# Mutations in a minibinder against NT5C

An arginine on a target helix, flanked by a second arginine and a phenylalanine, lay where two helices of a 90-residue minibinder met its target, the deoxypyrimidine-specific 5' nucleotidase type C protein (NT5C) from Streptomycetaceae. None of these binders was made or assayed; all structures and binding effects are predictions.

Target sequence: MTVVPLDPASPASHAVGIDFDQTLVAHDDGWQDGLIYGKPVPGAIESLHALKKVRSVFIMTARPRRFHAAVAGWLREHSGLETLVDEDPERAYWQGDCLLVTNKKLGAAVYIDDRAIRFTGDWTATLTQARHAIGLPATTAATTAGRPARTTPADLARHFPDRC

Starting binder: GKPSPYVSMPIRKNPKVFKEFLRENRKAQKKYRKLKRKYQKAVRKVQRSKLSRGKKKRKIRKLLRANFRAESKLNRAFLRILLRLLRKAA

In silico complex, binder last:
Amino acid sequence: MTVVPLDPASPASHAVGIDFDQTLVAHDDGWQDGLIYGKPVPGAIESLHALKKVRSVFIMTARPRRFHAAVAGWLREHSGLETLVDEDPERAYWQGDCLLVTNKKLGAAVYIDDRAIRFTGDWTATLTQARHAIGLPATTAATTAGRPARTTPADLARHFPDRC
Amino acid sequence: GKPSPYVSMPIRKNPKVFKEFLRENRKAQKKYRKLKRKYQKAVRKVQRSKLSRGKKKRKIRKLLRANFRAESKLNRAFLRILLRLLRKAA
């Protein structure tokens, strides 16, 4: 599969989406009731500035919206960049000079996310990577249902907090 | 110096303040759930009405924007609570 170049006129081509937890801020101890406790990931703030020089930048976060103002404040404090919280429930893309904190995966030229898998067109390889990332064995033809390796409920809860 | 208002670990390490944070967070969650139920009910009422498809779409967009503004007001109030608790934990 060949990656199709983005249309330069597309609003998505004007932006980069960056995840917050474990991408911009250290988040080694997980959710912690929505409290922000980490320092910038090494190189994150410098890279954020470099990207803003060439594209609009938005911060996509799974944190509930009640915490978005705190995320924006953290970004202002550590980067010095003006930061807005997304107030448009129908926003499809971001084009502007401020950072935007949002709960949406808006259209973008690229997404930077610590849990992403780069898709190169090979679903077999991608499925193997995804299974490994969630603690499951590879999907080779010889693989059987009787394997002892299991994803525990705690592992799933860390990835999909359903308490807000 | 005061701790950063956006690095919240002091709240977690102070048992009295953390207990207050958990109470305030639970209160906030209840308000968000109530707002969500009110919004969903209003949307369902419009969807089940005999209005034209275009009129339904316009009414639902107005409800969406009004709900988003109400949630944003709750978010600002929650931020003020968080900042107050950070000062107590300092």
């Amino acid at each position: 599969m060949t990656v199709v170049p983005l249309d330069p006129a597309s609003p998505a081509s004007h932006a980069v989406g960056i995840d917050f937890d474990q991408t911009l801020v250290a988040h080694d101890d997980g959710w912690q009731d929505g409290l922000i406790y980490g320092k910038p990931v090494p190189g994150a703030i410098e890279s954020l500035h470099a990207l803003k020089k060439v594209r609009s930048v938005f911060i996509m976060t799974a944190r509930p919206r009640r915490f978005h103002a705190a995320v924006a404040g953290w970004l202002r404090e550590h980067s010095g960049l003006e930061t807005l919280v997304d107030e448009d429930p129908e926003r499809a893309y971001w084009q502007g000079d401020c950072l935007l904190v949002t709960n949406k995966k808006l259209g973008a030229a690229v997404y930077i996310d610590d849990r992403a898998i780069r898709f190169t067109g090979d679903w077999t390889a991608t499925l193997t990577q995804a299974r490994h990332a969630i603690g499951l064995p590879a999907t080779t033809a010889a693989t059987t249902a009787g394997r002892p390796a299991r994803t525990t409920p705690a592992d799933l809860a860390r990835h999909f907090p359903d308490r807000c | 110096g005061k701790p950063s208002p956006y690095v919240s670990m002091p709240i977690r390490k102070n048992p009295k303040v953390f207990k207050e944070f958990l109470r305030e967070n639970r209160k906030a969650q209840k308000k968000y759930r109530k707002l969500k139920r009110k919004y969903q009910k209003a949307v369902r009422k419009v969807q089940r009405s005999k209005l034209s498809r275009g009129k339904k779409k316009r009414k639902i967009r107005k409800l969406l924007r009004a709900n988003f503004r109400a949630e944003s007001k709750l978010n600002r109030a929650f931020l003020r609570i968080l900042l107050r608790l950070l000062r107590k934990a300092a």

That arginine, R66, touched binder helices 2 and 3. Helix 3 also ran along target R65 and the acidic loop from E87 to E90, while helix 1 lay against the target loop from Q32 to Y37. Each variant was made from and compared with the reference, meaning the best design up to that point.

## I11L

I11L appeared inconsequential for predicted binding. Isoleucine at this helix 1 position rested against target L35, and leucine, equally large and nonpolar but differently branched, did the same. The starting design remained the reference.

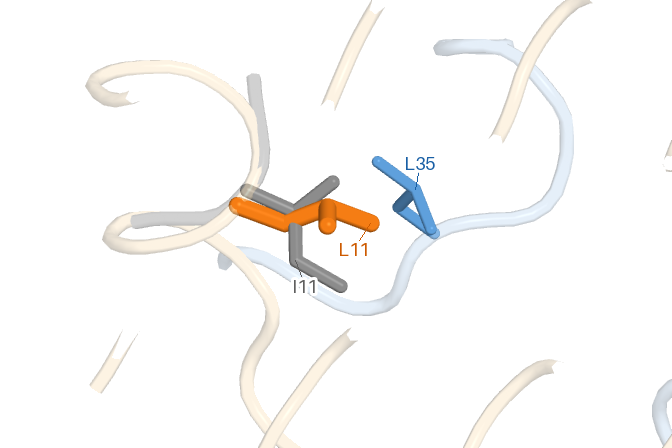
I11L beside target L35, with the old side chain in gray, the new one in orange and the target in blue. Only one of the repeated predictions is pictured each time, with dashes for its possible hydrogen bonds; a bond that most other predictions lack is treated as absent in the text.

## S72L and N75L

Predicted binding, given S72L and N75L, dropped sharply. On helix 3, S72 had hydrogen-bonded to target R65 and E87, and N75 had leaned on target R66. The variant could not be placed reliably on the target, so its contacts were unknown. Leucine side chains cannot form hydrogen bonds and probably suited this charged patch poorly, though neither mutation could be blamed alone. Both were discarded.

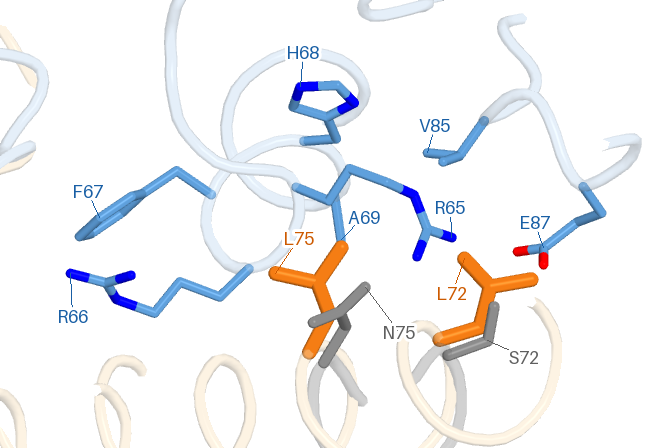
S72L and N75L laid onto the reference pose, near target R65, R66 and E87.

## P5K and L79H

P5K with L79H was expected to strengthen the complex. In the binder's N-terminal loop, P5 had only grazed target E77, whereas K5 made a backbone hydrogen bond to it. Proline lacks an amide hydrogen and restricts the chain, which may explain the difference. On helix 3, L79 had touched target A69, and H79 reached A70 as well, while binder Y6 lost its contact with A70. The pair entered the reference together, their separate contributions unresolved.

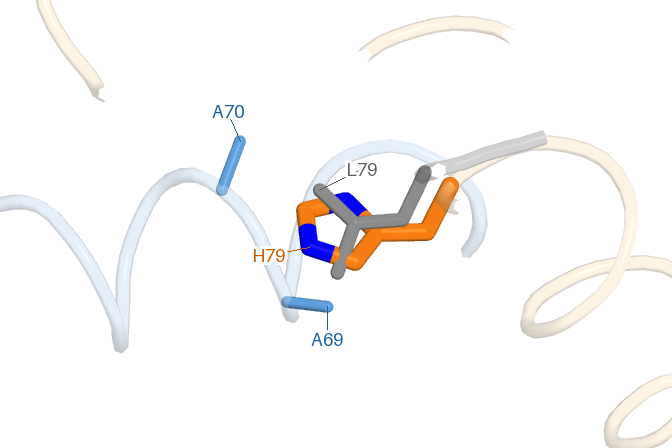
L79H with target A69 and A70.

## M9I

M9I appeared to matter little for computed binding. Either hydrophobic side chain on helix 1 lay against the ring of target Y37. Binder Y6 and R12 picked up contacts with target A70 and L35, respectively, to no evident advantage, and M9 stayed.

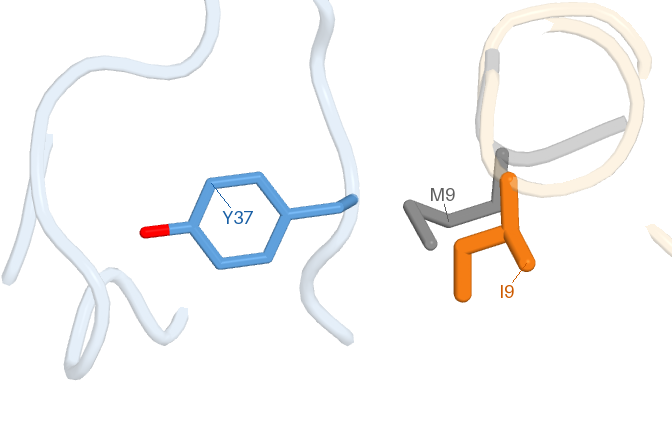
M9I next to target Y37.

## S8G

Modelled binding to the target, given S8G, rose. Serine on helix 1 had touched target L35 and shared a backbone-to-backbone hydrogen bond with target I36. Glycine gave up the L35 contact but kept the bond. Binder R12 now reached L35, while binder F21 lost touch with target F67. Removing the side chain may have let the two backbones fit together more comfortably. S8G was carried forward.

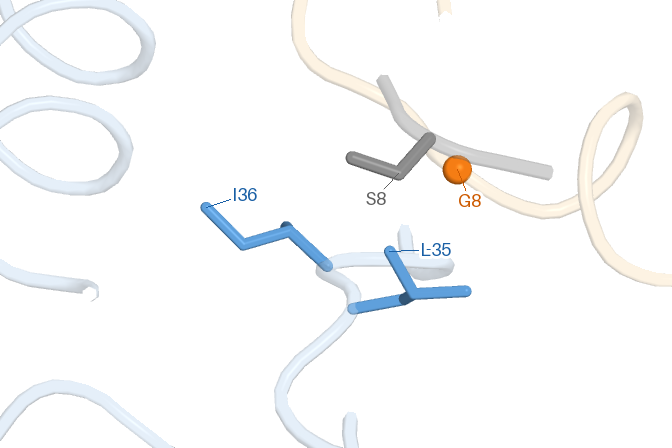
S8G alongside target L35 and I36.

## P3R and R76H

P3R with R76H was expected to leave the complex essentially unchanged. Position 3 in the binder's loop merely brushed target E77 as either proline or arginine, so the added positive charge gave no salt bridge. Position 76 on helix 3 had no consistent partner before or after. Neither mutation was kept.

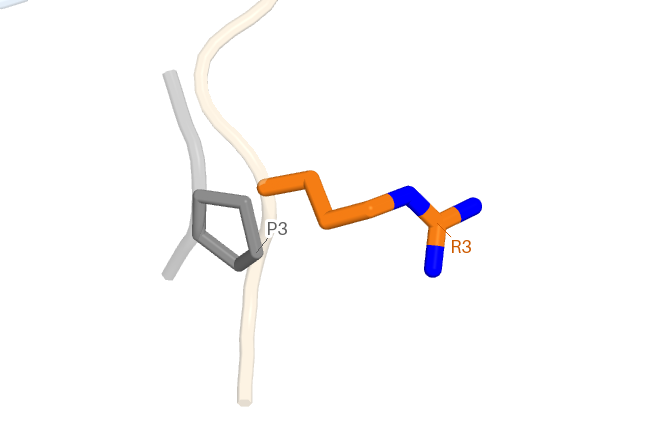
P3R, with no target residue near enough to be drawn.

## G8K

G8K appeared detrimental to predicted binding. The backbone hydrogen bond from helix 1 to target I36 disappeared, and lysine only skimmed I36 and Y37. Binder R12 also stopped packing against target Q32. Together with the serine result, this suggested that the close approach of the backbones left little room for a side chain. G8 was retained.

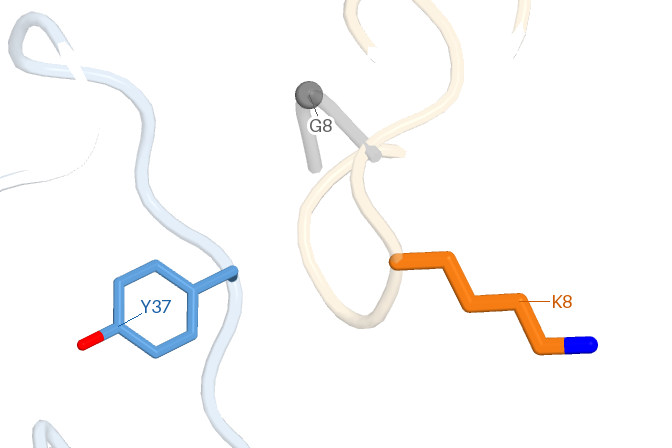
G8K near target Y37, with the old binder laid onto the new pose.

## Y32E

Computed binding, given Y32E, increased. Tyrosine on helix 2 had rested against target R66; glutamate preserved that contact and added a salt bridge. Pairing the arginine with an opposite charge was the likeliest source of the gain, although its surroundings shifted too. Binder F21 regained target F67 and binder Q29 met R66, while binder E71 stopped packing against target R65 and binder N75 lost a hydrogen bond to the R66 backbone. This variant became the reference.

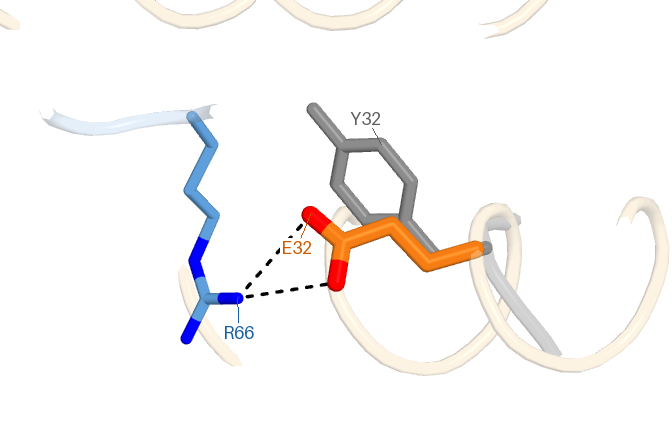
Y32E with target R66.

## R65A and F68W

Binder mutations R65A and F68W were expected to leave the strength of the complex about the same. Alanine removed a salt bridge from helix 3 to target E90. Tryptophan covered the same target residues as phenylalanine, namely R65, E87, D88 and P89, and binder E71 again packed against the target's R65. Both mutations may have been neutral, or their effects may have cancelled. The reference stood.

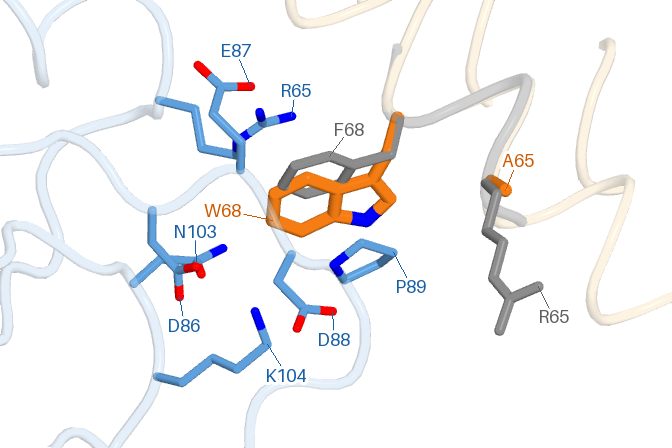
Binder F68W and R65A, with target R65 and the loop from D86 to P89.

## S4K and F21W

S4K and F21W together appeared neutral for modelled binding. In the binder's loop, position 4 exchanged a hydrogen bond to target E77 for contact with H78. On helix 2, tryptophan kept the phenylalanine's contacts with target D33, L35 and F67 and added a hydrogen bond to the D33 backbone. Binder Y6 gained target A70, but binder V7, R12 and N75 lost packing against target Y37, L35 and R65, respectively. Gains and losses may have balanced, and the pair was not adopted.

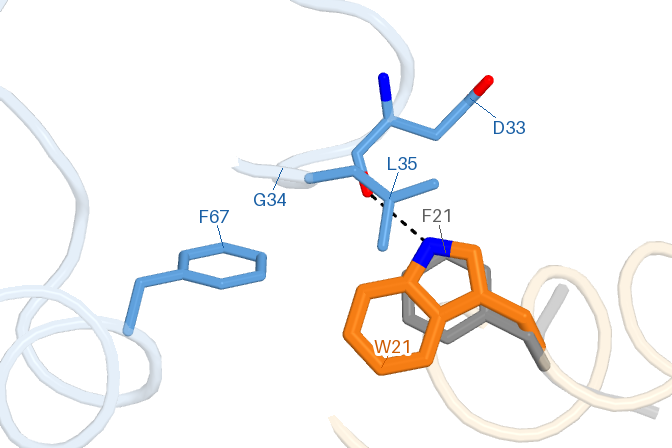
F21W among target D33, G34, L35 and F67.

## E71T

Predicted binding, given E71T, stayed level. The salt bridge from this helix 3 position to target R65 became a hydrogen bond, and binder F68 lost contact with target D88. A neutral polar partner apparently served this arginine about as well as a charged one. E71 remained.

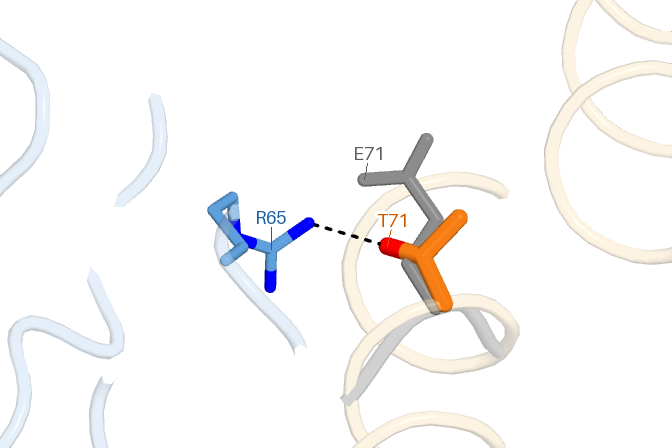
E71T beside target R65.

## F18Y

F18Y was expected neither to strengthen nor to weaken the complex. Phenylalanine on helix 2 had scarcely reached target D33, whereas tyrosine, with its extra hydroxyl, hydrogen-bonded to it. Binder Y6 and R12 lost packing against target E77 and Q32, respectively, perhaps offsetting the new bond. The mutation was set aside.

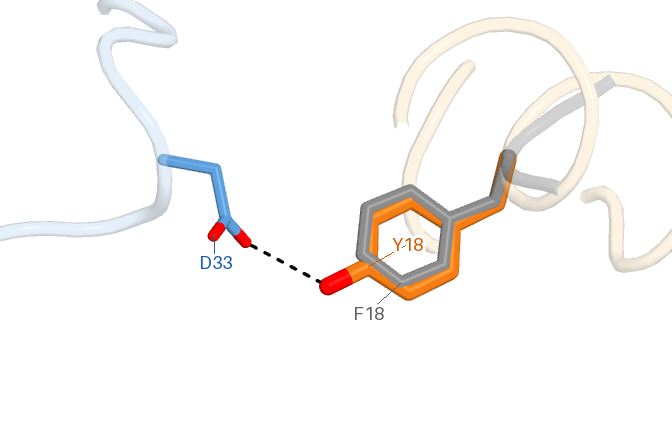
F18Y with target D33.

## F78S

F78S appeared harmful to computed binding. The phenylalanine on helix 3 had lain against both target R66 and F67, but the small, polar serine reached only R66. Binder F21, Q29 and N75 also lost their respective contacts with target F67, R66 and R65. The ring therefore seemed both to cover nonpolar surface and to support the packing around it. F78 was kept.

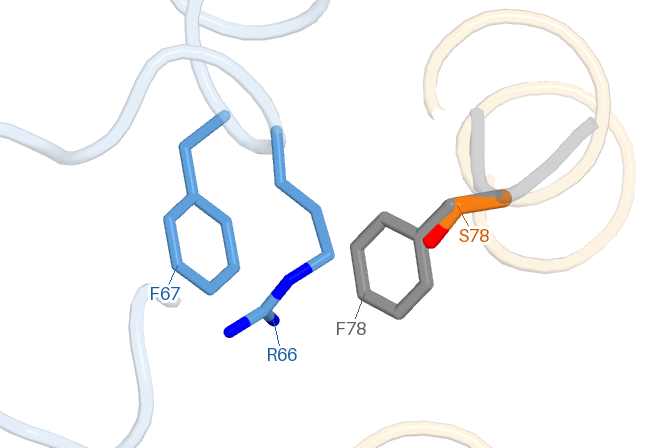
F78S next to target R66 and F67.

## S4F

Modelled binding, given S4F, held steady. The loop serine's hydrogen bond to target E77 gave way to a ring resting on E77 and H78. Binder Y6 added a contact with target A70 and a backbone hydrogen bond to E77. The extra contacts did not translate into a better ranking, and S4 stayed.

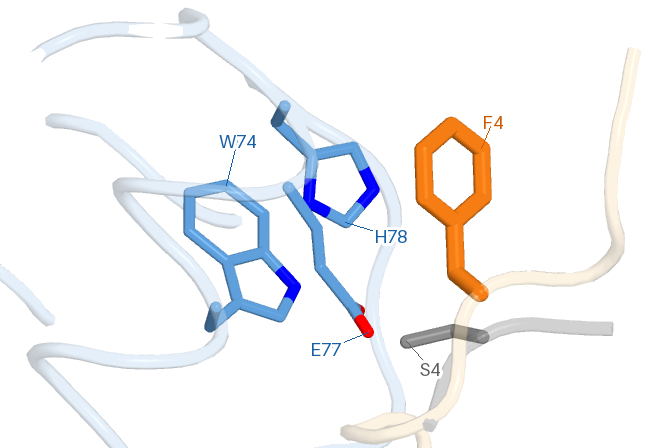
S4F near target W74, E77 and H78.

## K5P and H79L

K5P with H79L, which restored the starting residues, was expected to weaken the complex. Proline lost the loop's backbone hydrogen bond to target E77, and leucine on helix 3 touched target A69 but no longer A70. Binder Y6 and V7 also came away from target E77 and Y37, suggesting a less well seated loop. This agreed with the forward change, again without separating the two positions. K5 and H79 were retained.

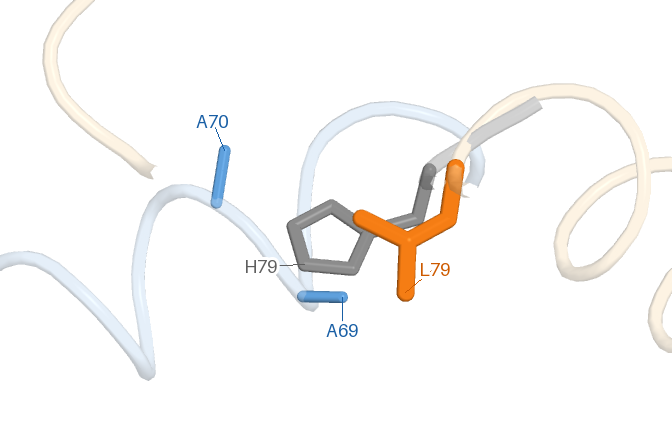
H79L with target A69 and A70.

## Y6F

Y6F appeared to make no real difference to predicted binding. Both rings at this loop position lay against target G73, W74 and E77, so the tyrosine hydroxyl seemed dispensable. The reference was unchanged.

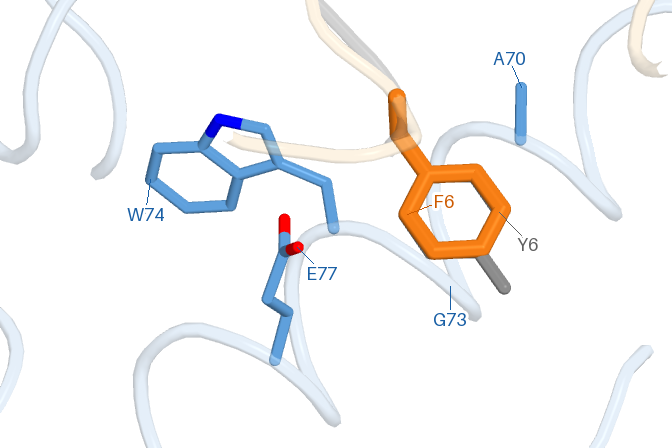
Y6F among target A70, G73, W74 and E77.

## P5K, S8G, Y32E and L79H combined

The best design carried these four mutations. It ranked far above the start in predicted binding, and its interface was modelled with confidence.

Final binder: GKPSKYVGMPIRKNPKVFKEFLRENRKAQKKERKLKRKYQKAVRKVQRSKLSRGKKKRKIRKLLRANFRAESKLNRAFHRILLRLLRKAA

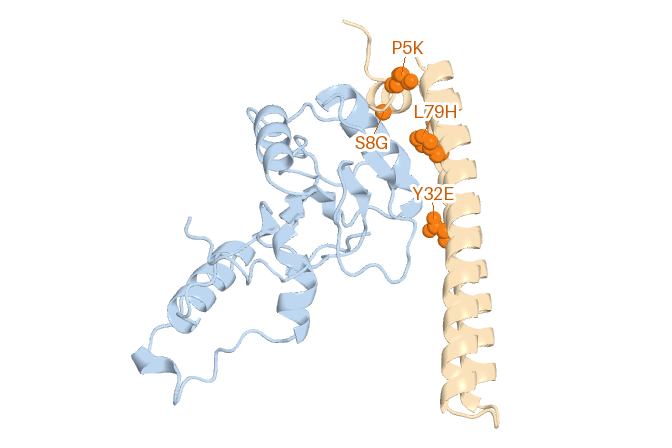
The whole final complex, with the target in pale blue, the binder in pale orange and side chains that differ from the start as orange spheres.

## What the predictions favored

Around target R66 and F67, the predictions favored an acidic side chain at binder position 32 and a large hydrophobic ring at 78. Beside target R65, R66 and E87, they favored the small polar pair S72 and N75. Glycine did best of the residues tried at position 8, where the binder backbone bonded to target I36. Binder K5 and H79 were preferred as a pair, facing target E77 and the A69 and A70 patch.

Other contacts allowed more latitude. Binder positions 9 and 11 accepted alternative aliphatic residues, 6 and 18 accepted phenylalanine or tyrosine, 71 accepted threonine, and 4 took quite different side chains. Tryptophan was tolerated at 21 and 68 within paired mutations. Added bulk or hydrogen bonds at these positions brought no clear predicted gain.

The changes to avoid, on these predictions, were a long side chain at binder position 8, a small polar one at 78, proline at 5 combined with leucine at 79 and, above all, leucines at both 72 and 75.